The target is the PDZ domain of mouse syntenin-1.

Target sequence: EVILCKDQDGKIGLRLKSIDNGIFVQLVQANSPASLVGLRFGDQVLQINGENCAGWSSDKAHKVLKQAFGEKITMTIRDR

Starting antibody Fv, with heavy (HC) and light (LC) chains each numbered sequentially: VH: QVQLTESGPGLVAPSQSLSITCTVSGFSLTSYNVHWVRQPPGKGLEWLVVIGSDGRTAYNSALKSRLSISKDNSKSQVFLKMNSLQTDDTAMYYCARDDDMRYWGQGTTLTVSS VL: DIELTQSPATLSVTPGDSVSLSCRASQSLGDDLHWYQQKSHESPRLLIKYASQLMSGIPSRFSGSGSGTDFTLSINSVETEDFGMYFCQQDNVFSSTFGGGTKLEIK

The two are predicted to dock like this:
């Protein structure tokens, strides 16, 4: 489990991709909230704010991140 | 403007190694992943390898034993090496930025011939 | 490994015809399938991402459809600039695969 704090622009520096009904990290920007908590290219995201990501589209995953209440986002991650 | 430019030796003898460089501009290698893709003359595209913005890599499993990728973020350069070249490694070699691979270089031709 | 099978291998048409190009995957991709055009001596050009999302700057005569294992690129009223090679691609963060291509040529 990792907890990300949105930056001053409300972003976390993370791009997600839906692969075979799972959500995976496609891109981690350097010096971003995502990089600071150790997220890496290829990691699987299992939950976002307690909600299971199985079957989500890439668009849904990004919308959930964008619309998340508050400044913190909690994720459950499986390392590649 | 986003640009990727490949440079390499052009002609290499069999059994030697390939070393080619992708030089990028208009973006930072710490913000995007970069792929290598090759295309033999008159044939289709073959994905080779990706290096992530964070340095993590993934390789085409059929070629993994012969490939390595690295980068120098401060020089905006990505390096591809391939060992034990054979004539069927003759191809155009492209680098592309992993934002759905919208940005490609012009490619550099490698000919493997004695 | 995921295999992508494109058909037909060659499609000969007259400008003004409408055509459909097929890409079939060896396993379900959801919508993770992308289409490229490549003209002679040029780098590939991304036309459609995620099965159906037309890229900015691509003419509206191009469209994509399908999900799972069967995908189609459609060109409504082919223009002379459209002749060339078309490739489908799946791209997961662990590997990528391109189809063998379909050549669109003038009859």
């Amino acid at each position: 489990e990792v907890i990300l704090c949105k930056d001053q622009d409300g972003k976390i520096g993370l791009r997600l991709k839906s692969i075979d009904n799972g959500i995976f990290v496609q891109l981690v920007q350097a010096n971003s909230p995502a990089s600071l908590v150790g997220l890496r290219f290829g990691d699987q995201v299992l939950q976002i704010n307690g909600e299971n990501c199985a079957g989500w589209s890439s668009d849904k995953a990004h919308k959930v991140l964008k619309q998340a209440f508050g400044e913190k986002i909690t994720m459950t991650i499986r390392d590649r | 403007q986003v640009q990727l430019t490949e440079s390499g030796p052009g002609l290499v003898a069999p059994s030697q190694s390939l070393s080619i460089t992708c030089t990028v501009s208009g973006f930072s290698l710490t913000s995007y992943n970069v792929h290598w893709v090759r295309q033999p003359p008159g044939k289709g595209l073959e994905w080779l390898v990706v290096i992530g913005s964070d340095g993590r890599t993934a390789y085409n499993s059929a070629l993994k034993s012969r490939l390595s990728i690295s980068k120098d973020n401060s020089k905006s350069q990505v390096f591809l090496k391939m060992n034990s070249l054979q004539t069927d490694d003759t191809a155009m070699y492209y680098c592309a930025r992993d934002d759905d691979m919208r940005y490609w270089g012009q490619g550099t031709t490698l000919t493997v011939s004695s | 490994d995921i295999e992508l099978t494109q058909s037909p291998a060659t499609l000969s048409v007259t400008p003004g015809d409408s055509v459909s190009l097929s890409c079939r995957a060896s396993q379900s991709l959801g919508d993770d399938l992308h289409w490229y055009q490549q003209k002679s001596h040029e780098s590939p050009r991304l036309l459609i991402k995620y099965a159906s999302q037309l890229m900015s700057g691509i003419p509206s005569r191009f469209s994509g459809s399908g999900s799972g294992t069967d995908f189609t690129l459609s060109i409504n009223s082919v223009e002379t600039e459209d002749f060339g090679m078309y490739f489908c691609q799946q791209d997961n963060v662990f590997s990528s695969t391109f189809g063998g291509g379909t050549k669109l040529e003038i009859k």

The structures and binding effects described here may be plausible, but all are computed rather than measured.

## Mutant 1

Would changing HC aspartate 98 to leucine, LC asparagine 92 to tyrosine and LC valine 93 to methionine be a step backward? Yes, predicted binding worsens sharply.

In the parent sequence, LC Asn92 and Val93 rest against target Ile19, with Val93 also reaching target Gln26 and Phe41. HC Asp98 only grazes target Gln26. The mutant cannot be placed reliably. Its larger LC side chains may crowd this patch, but no single edit can be blamed.

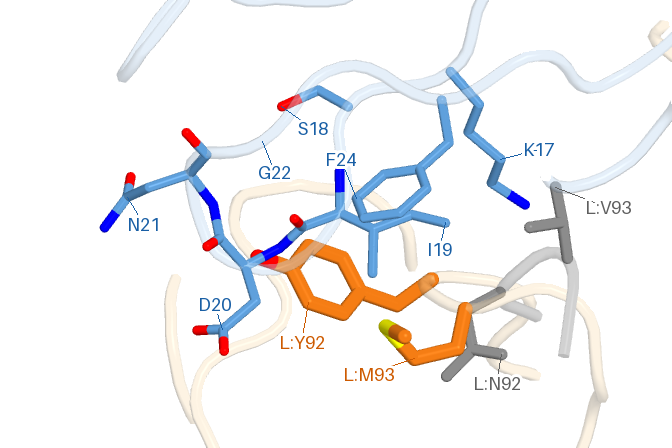
LC valine 93 to methionine and asparagine 92 to tyrosine, overlaid on the parent pose, with old side chains gray, new ones orange and target residues, including Ile19 and Phe24, blue. In every panel, a dashed line is a polar contact in that particular model; the text counts only contacts that most of the models share.

## Mutant 2

If the parent sequence acquires HC asparagine 33 to phenylalanine and HC threonine 57 to histidine, which way does binding move? Downward, the prediction says.

HC Asn33 hydrogen-bonds to the backbone of target Gln26, which a phenylalanine side chain cannot do. HC Thr57 bonds to target Arg80 through its own backbone, which histidine might still manage. That casts suspicion on position 33, though the mutant's pose is uncertain.

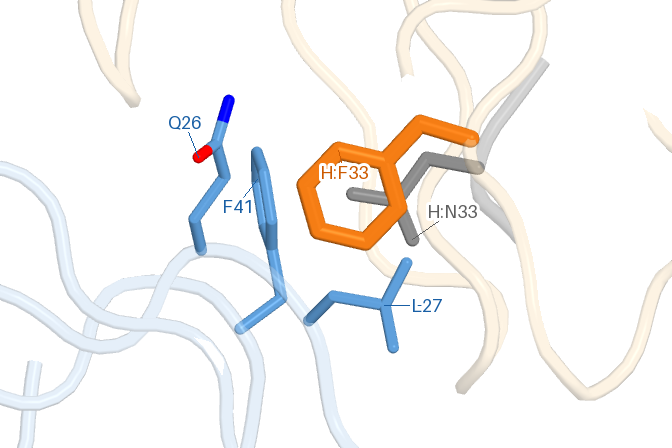
HC asparagine 33 to phenylalanine, with target Gln26, Leu27 and Phe41.

## Mutant 3

Is HC asparagine 33 to threonine a neutral edit? No, it is predicted to be detrimental.

Threonine is polar too, but shorter and branched near the backbone. No dependable structure emerges, but its hydroxyl may fall short of the target Gln26 backbone that asparagine reaches.

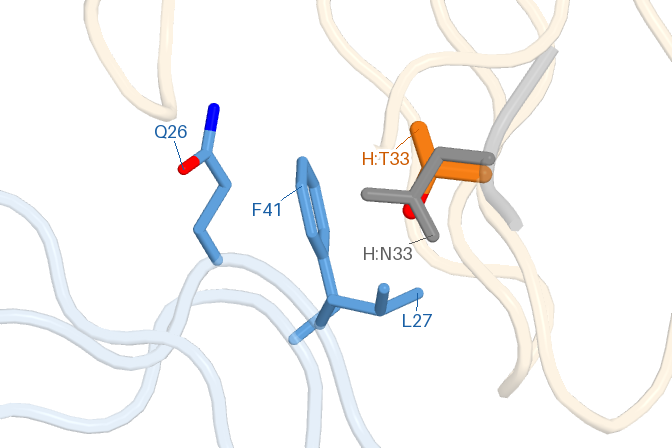
HC asparagine 33 to threonine, beside target Gln26, Leu27 and Phe41.

## Mutant 4

Do HC tyrosine 32 to tryptophan and LC valine 93 to serine strengthen the binder's hold? No, modelled binding gets weaker.

HC Tyr32 only brushes target Leu27, whereas LC Val93 nestles among target Ile19, Gln26 and Phe41. Small, polar serine probably covers this largely hydrophobic surface poorly. With the new contacts unresolved, the bulky tryptophan could also be responsible.

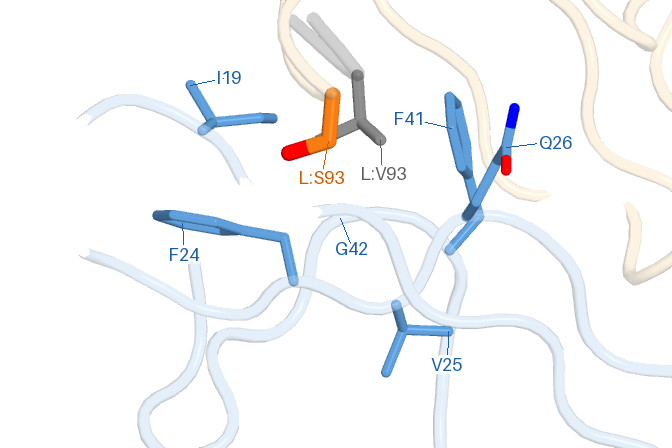
LC valine 93 to serine, among target Ile19, Phe24, Gln26 and Phe41.

## Mutant 5

Is the LC phenylalanine 94 to tyrosine mutant a poorer binder than the parent sequence? No, it is predicted to be a better one, and the edit is kept.

The ring still lies against target Phe24 and Arg80 but loses touch with target Gly42. A hydroxyl may suit the polar surroundings of an arginine, yet no new hydrogen bond appears, so the contacts leave the gain unexplained.

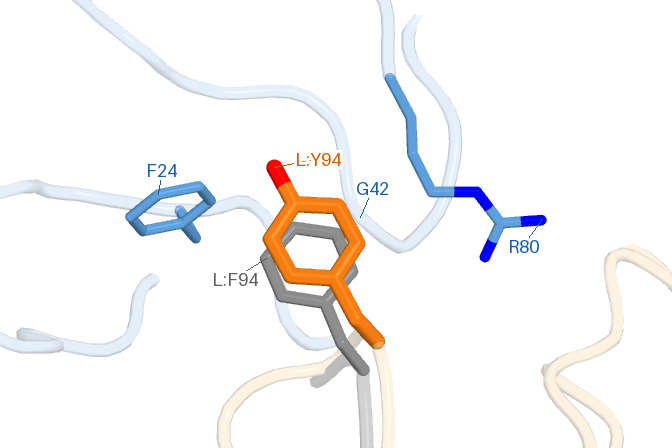
LC phenylalanine 94 to tyrosine, with target Phe24, Gly42 and Arg80.

## Mutant 6

Would HC asparagine 33 to valine, HC arginine 56 to tyrosine and LC aspartate 91 to glycine set the binder back? Yes, computed binding is far worse.

In the parent sequence, HC Arg56 forms a salt bridge with target Asp43, LC Asp91 forms one with target Lys17, and HC Asn33 bonds to the target backbone. None of the new side chains can reproduce these interactions, and no convincing pose is found. Their separate costs are unknown.

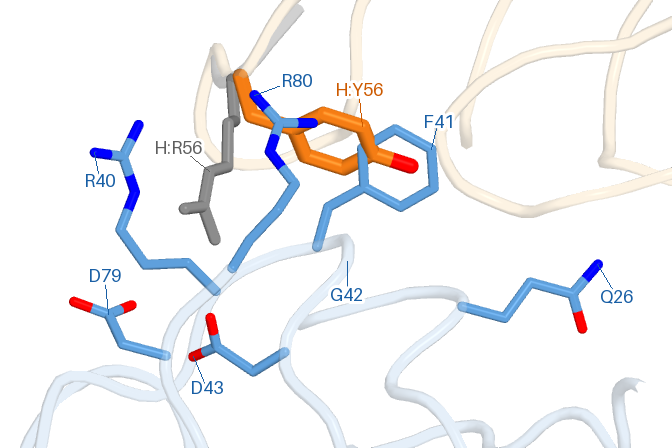
HC arginine 56 to tyrosine, overlaid on the parent pose near target Arg40, Phe41, Asp43 and Arg80.

## Mutant 7

With HC glycine 52 to serine and HC glycine 55 to alanine, which direction would binding take? Upward, by prediction, and both edits join the parent sequence.

HC Ser52 sits against target Phe41, which glycine hardly reaches. HC position 55 still only skims target Arg40, but neighbouring HC Asp54 now contacts that arginine and hydrogen-bonds to it through the binder's backbone. Replacing flexible glycines may steady this CDR-H2 loop, though neither edit is tested alone.

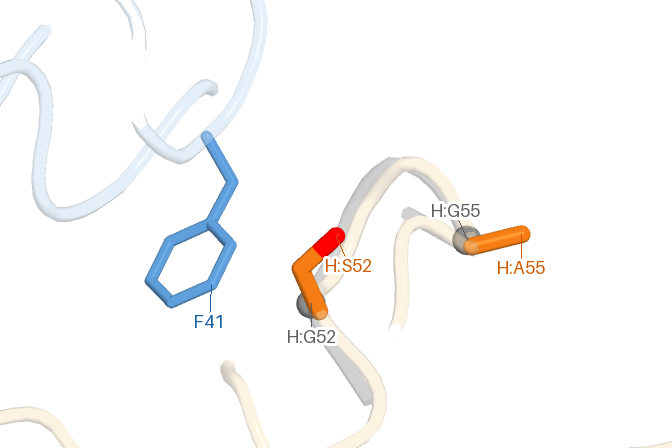
HC glycine 52 to serine and glycine 55 to alanine, with target Phe41.

## Mutant 8

Is HC asparagine 33 to aspartate neutral for binding? No, it is predicted to be severely detrimental.

Aspartate keeps asparagine's shape but trades a hydrogen-bond donor for a negative charge. The mutant has no trustworthy pose. Taken with phenylalanine and threonine, it suggests that the backbone of target Gln26 needs a donor with suitable reach.

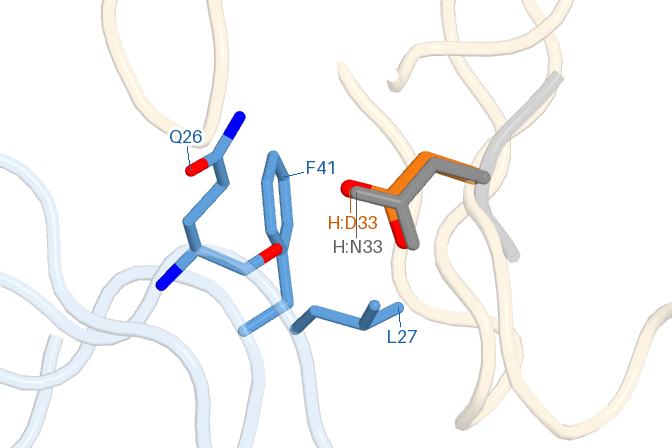
HC asparagine 33 to aspartate, overlaid on the parent pose beside target Gln26, Leu27 and Phe41.

## Mutant 9

Does HC arginine 56 to aspartate tighten the grip on the target? No, expected binding gets much weaker.

HC Arg56 lies near target Arg40 and Arg80, so a negative charge could look attractive. However, it also packs against both and against target Phe41, bonds to the Phe41 backbone and pairs with target Asp43. Short aspartate probably forfeits much of this and may repel Asp43, though its placement is uncertain.

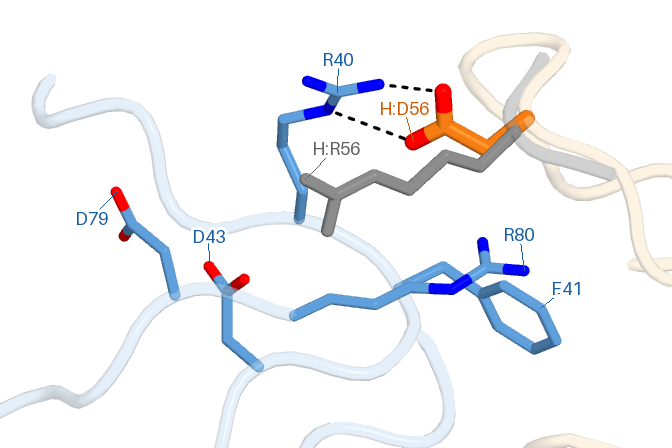
HC arginine 56 to aspartate, among target Arg40, Phe41, Asp43, Asp79 and Arg80.

## Mutant 10

Does HC serine 53 to glycine make a poorer binder? No, a roughly equivalent one by prediction, and the parent sequence keeps serine.

The hydrogen bond to the backbone of target Val28 disappears, as do the links from HC Thr30 to target Ala30 and from HC Asp54 to target Phe41. In apparent compensation, HC Ser31 engages target Gln29 and Ala30, and HC Tyr32 settles against target Leu27.

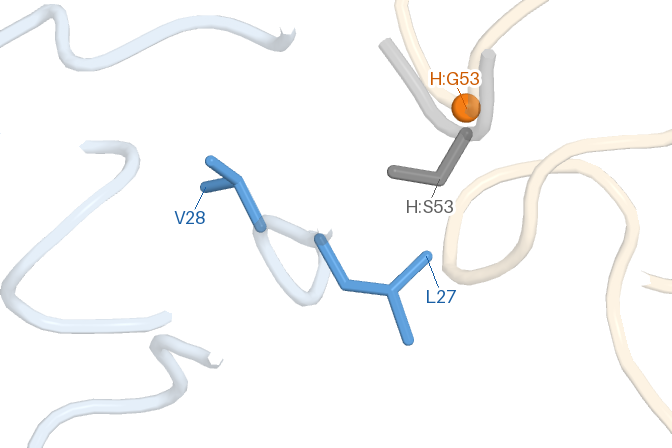
HC serine 53 to glycine, with target Leu27 and Val28.

## Mutant 11

Would HC serine 31 to asparagine, HC arginine 102 to aspartate and LC glycine 30 to leucine be a step backward? No, a predicted step forward, and all three are kept.

HC Asn31 turns a glancing contact into packing against target Gln29 and a hydrogen bond to the target Ala30 backbone. LC Leu30 reaches target Ser57, whereas glycine only grazes target Asp20. HC position 102 makes no lasting contact either way, but HC Asp98 now pairs with target Arg15, and HC Asp99 engages target Gln26. Some LC contacts with target Lys17 are lost, as is the packing of HC Thr30 against target Ala30. The credit cannot be divided among the edits.

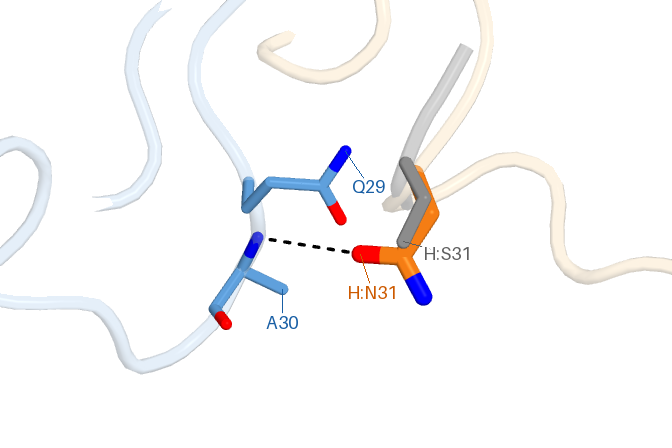
HC serine 31 to asparagine, beside target Gln29 and Ala30.

## Mutant 12

Suppose the parent sequence takes on HC arginine 56 to tryptophan: where does binding go? Steeply downward, in the model.

Tryptophan offers ample packing surface but cannot replace the salt bridge to target Asp43, and its rigid ring may fit poorly by target Phe41. No reliable pose is available to confirm either explanation.

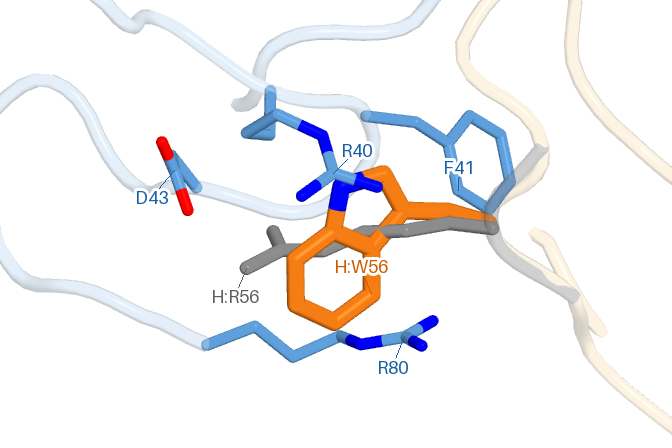
HC arginine 56 to tryptophan, overlaid on the parent pose near target Arg40, Phe41, Asp43 and Arg80.

## Mutant 13

Is HC serine 53 to threonine neutral as far as binding goes? No, its computed effect is detrimental.

Threonine keeps the bond to the target Val28 backbone and adds contact with target Leu27, but HC Asn31 loses its hydrogen bond to target Ala30. The extra methyl group may nudge the neighbouring loop, costing more than it gains.

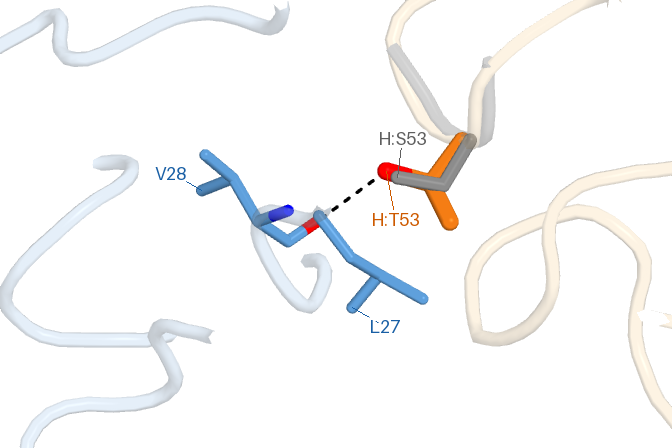
HC serine 53 to threonine, with target Leu27 and Val28.

## Mutant 14

Do the HC edits asparagine 31 to serine, serine 52 to threonine and arginine 56 to proline strengthen binding? No, it is predicted to weaken greatly.

The parent sequence uses these positions to hold target Gln29, Ala30, Phe41 and Asp43, and the mutant's pose is unresolved. Proline removes arginine's salt bridge and may distort the loop, making it the likeliest cause, although the other edits could contribute.

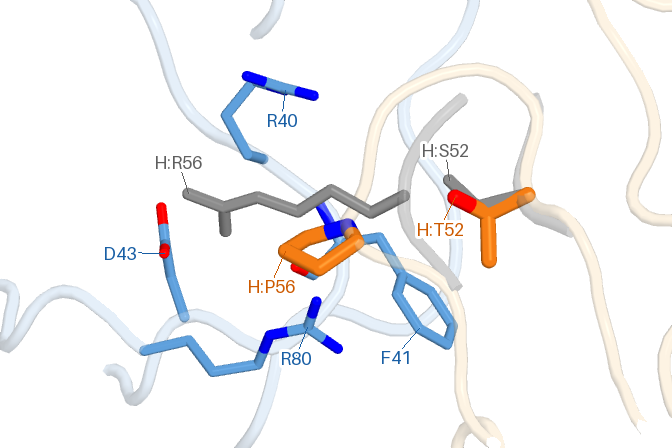
HC arginine 56 to proline and serine 52 to threonine, overlaid on the parent pose near target Arg40, Phe41, Asp43 and Arg80.

## Mutant 15

Is the HC aspartate 98 to tyrosine mutant a poorer binder than the parent sequence? No, it is predicted to be better, and the edit is kept.

HC Tyr98 gives up the salt bridge to target Arg15 and makes no persistent contact itself. Elsewhere, HC Asp99 releases target Gln26, LC Val93 exchanges target Lys17 for Phe24 and Gly42, and the LC Asp91 backbone regains its bond to target Lys17. The benefit may be indirect, as the contacts do not clearly explain it.

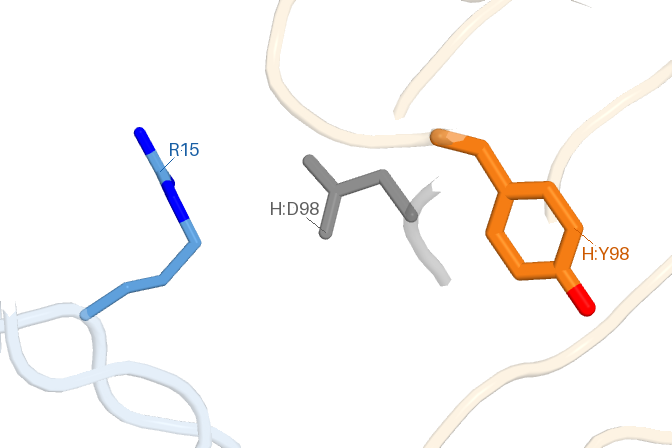
HC aspartate 98 to tyrosine, with target Arg15.

## What the predictions favor

Mutant 15 is the best design overall, with far better predicted binding than the start and a moderately confident interface. It carries HC Asn31, Ser52, Ala55, Tyr98 and Asp102, plus LC Leu30 and Tyr94.

Final sequence: VH: QVQLTESGPGLVAPSQSLSITCTVSGFSLTNYNVHWVRQPPGKGLEWLVVISSDARTAYNSALKSRLSISKDNSKSQVFLKMNSLQTDDTAMYYCARYDDMDYWGQGTTLTVSS VL: DIELTQSPATLSVTPGDSVSLSCRASQSLLDDLHWYQQKSHESPRLLIKYASQLMSGIPSRFSGSGSGTDFTLSINSVETEDFGMYFCQQDNVYSSTFGGGTKLEIK

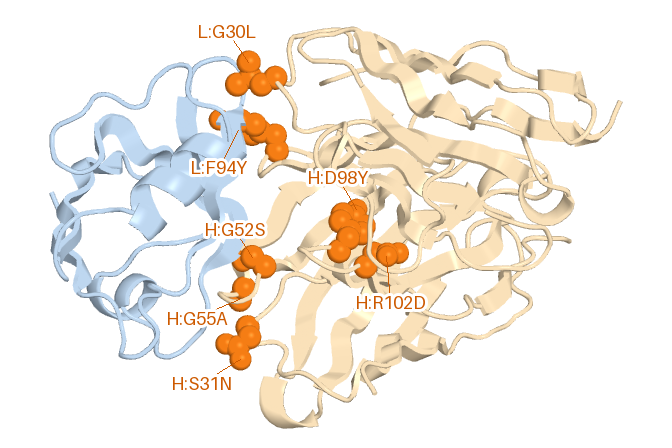
The final complex, with the target pale blue, the binder pale orange and side chains that differ from the start as orange spheres.

The predictions favor neutral polar side chains that hydrogen-bond to the target's backbone: HC Asn33 to Gln26, HC Asn31 to Ala30 and, more dispensably, HC Ser53 to Val28. Around target Phe41 and Asp43, they favor long, positive HC Arg56, accompanied by small HC Ser52 and Ala55. Hydrophobic LC Val93 and aromatic LC Tyr94 cover the patch formed by target Ile19, Phe24 and Phe41. Acidic LC Asp32, HC Asp54 and HC Asp100 meet target Lys17, Arg40 and Arg15 respectively, although HC position 98 fares better with tyrosine than with an acid.

The predictions argue against replacing HC Asn33 or Arg56, whether with acids or with bulky rings, and against branching at HC position 53. Replacing LC Val93 also looks risky, though that evidence comes only from combined edits.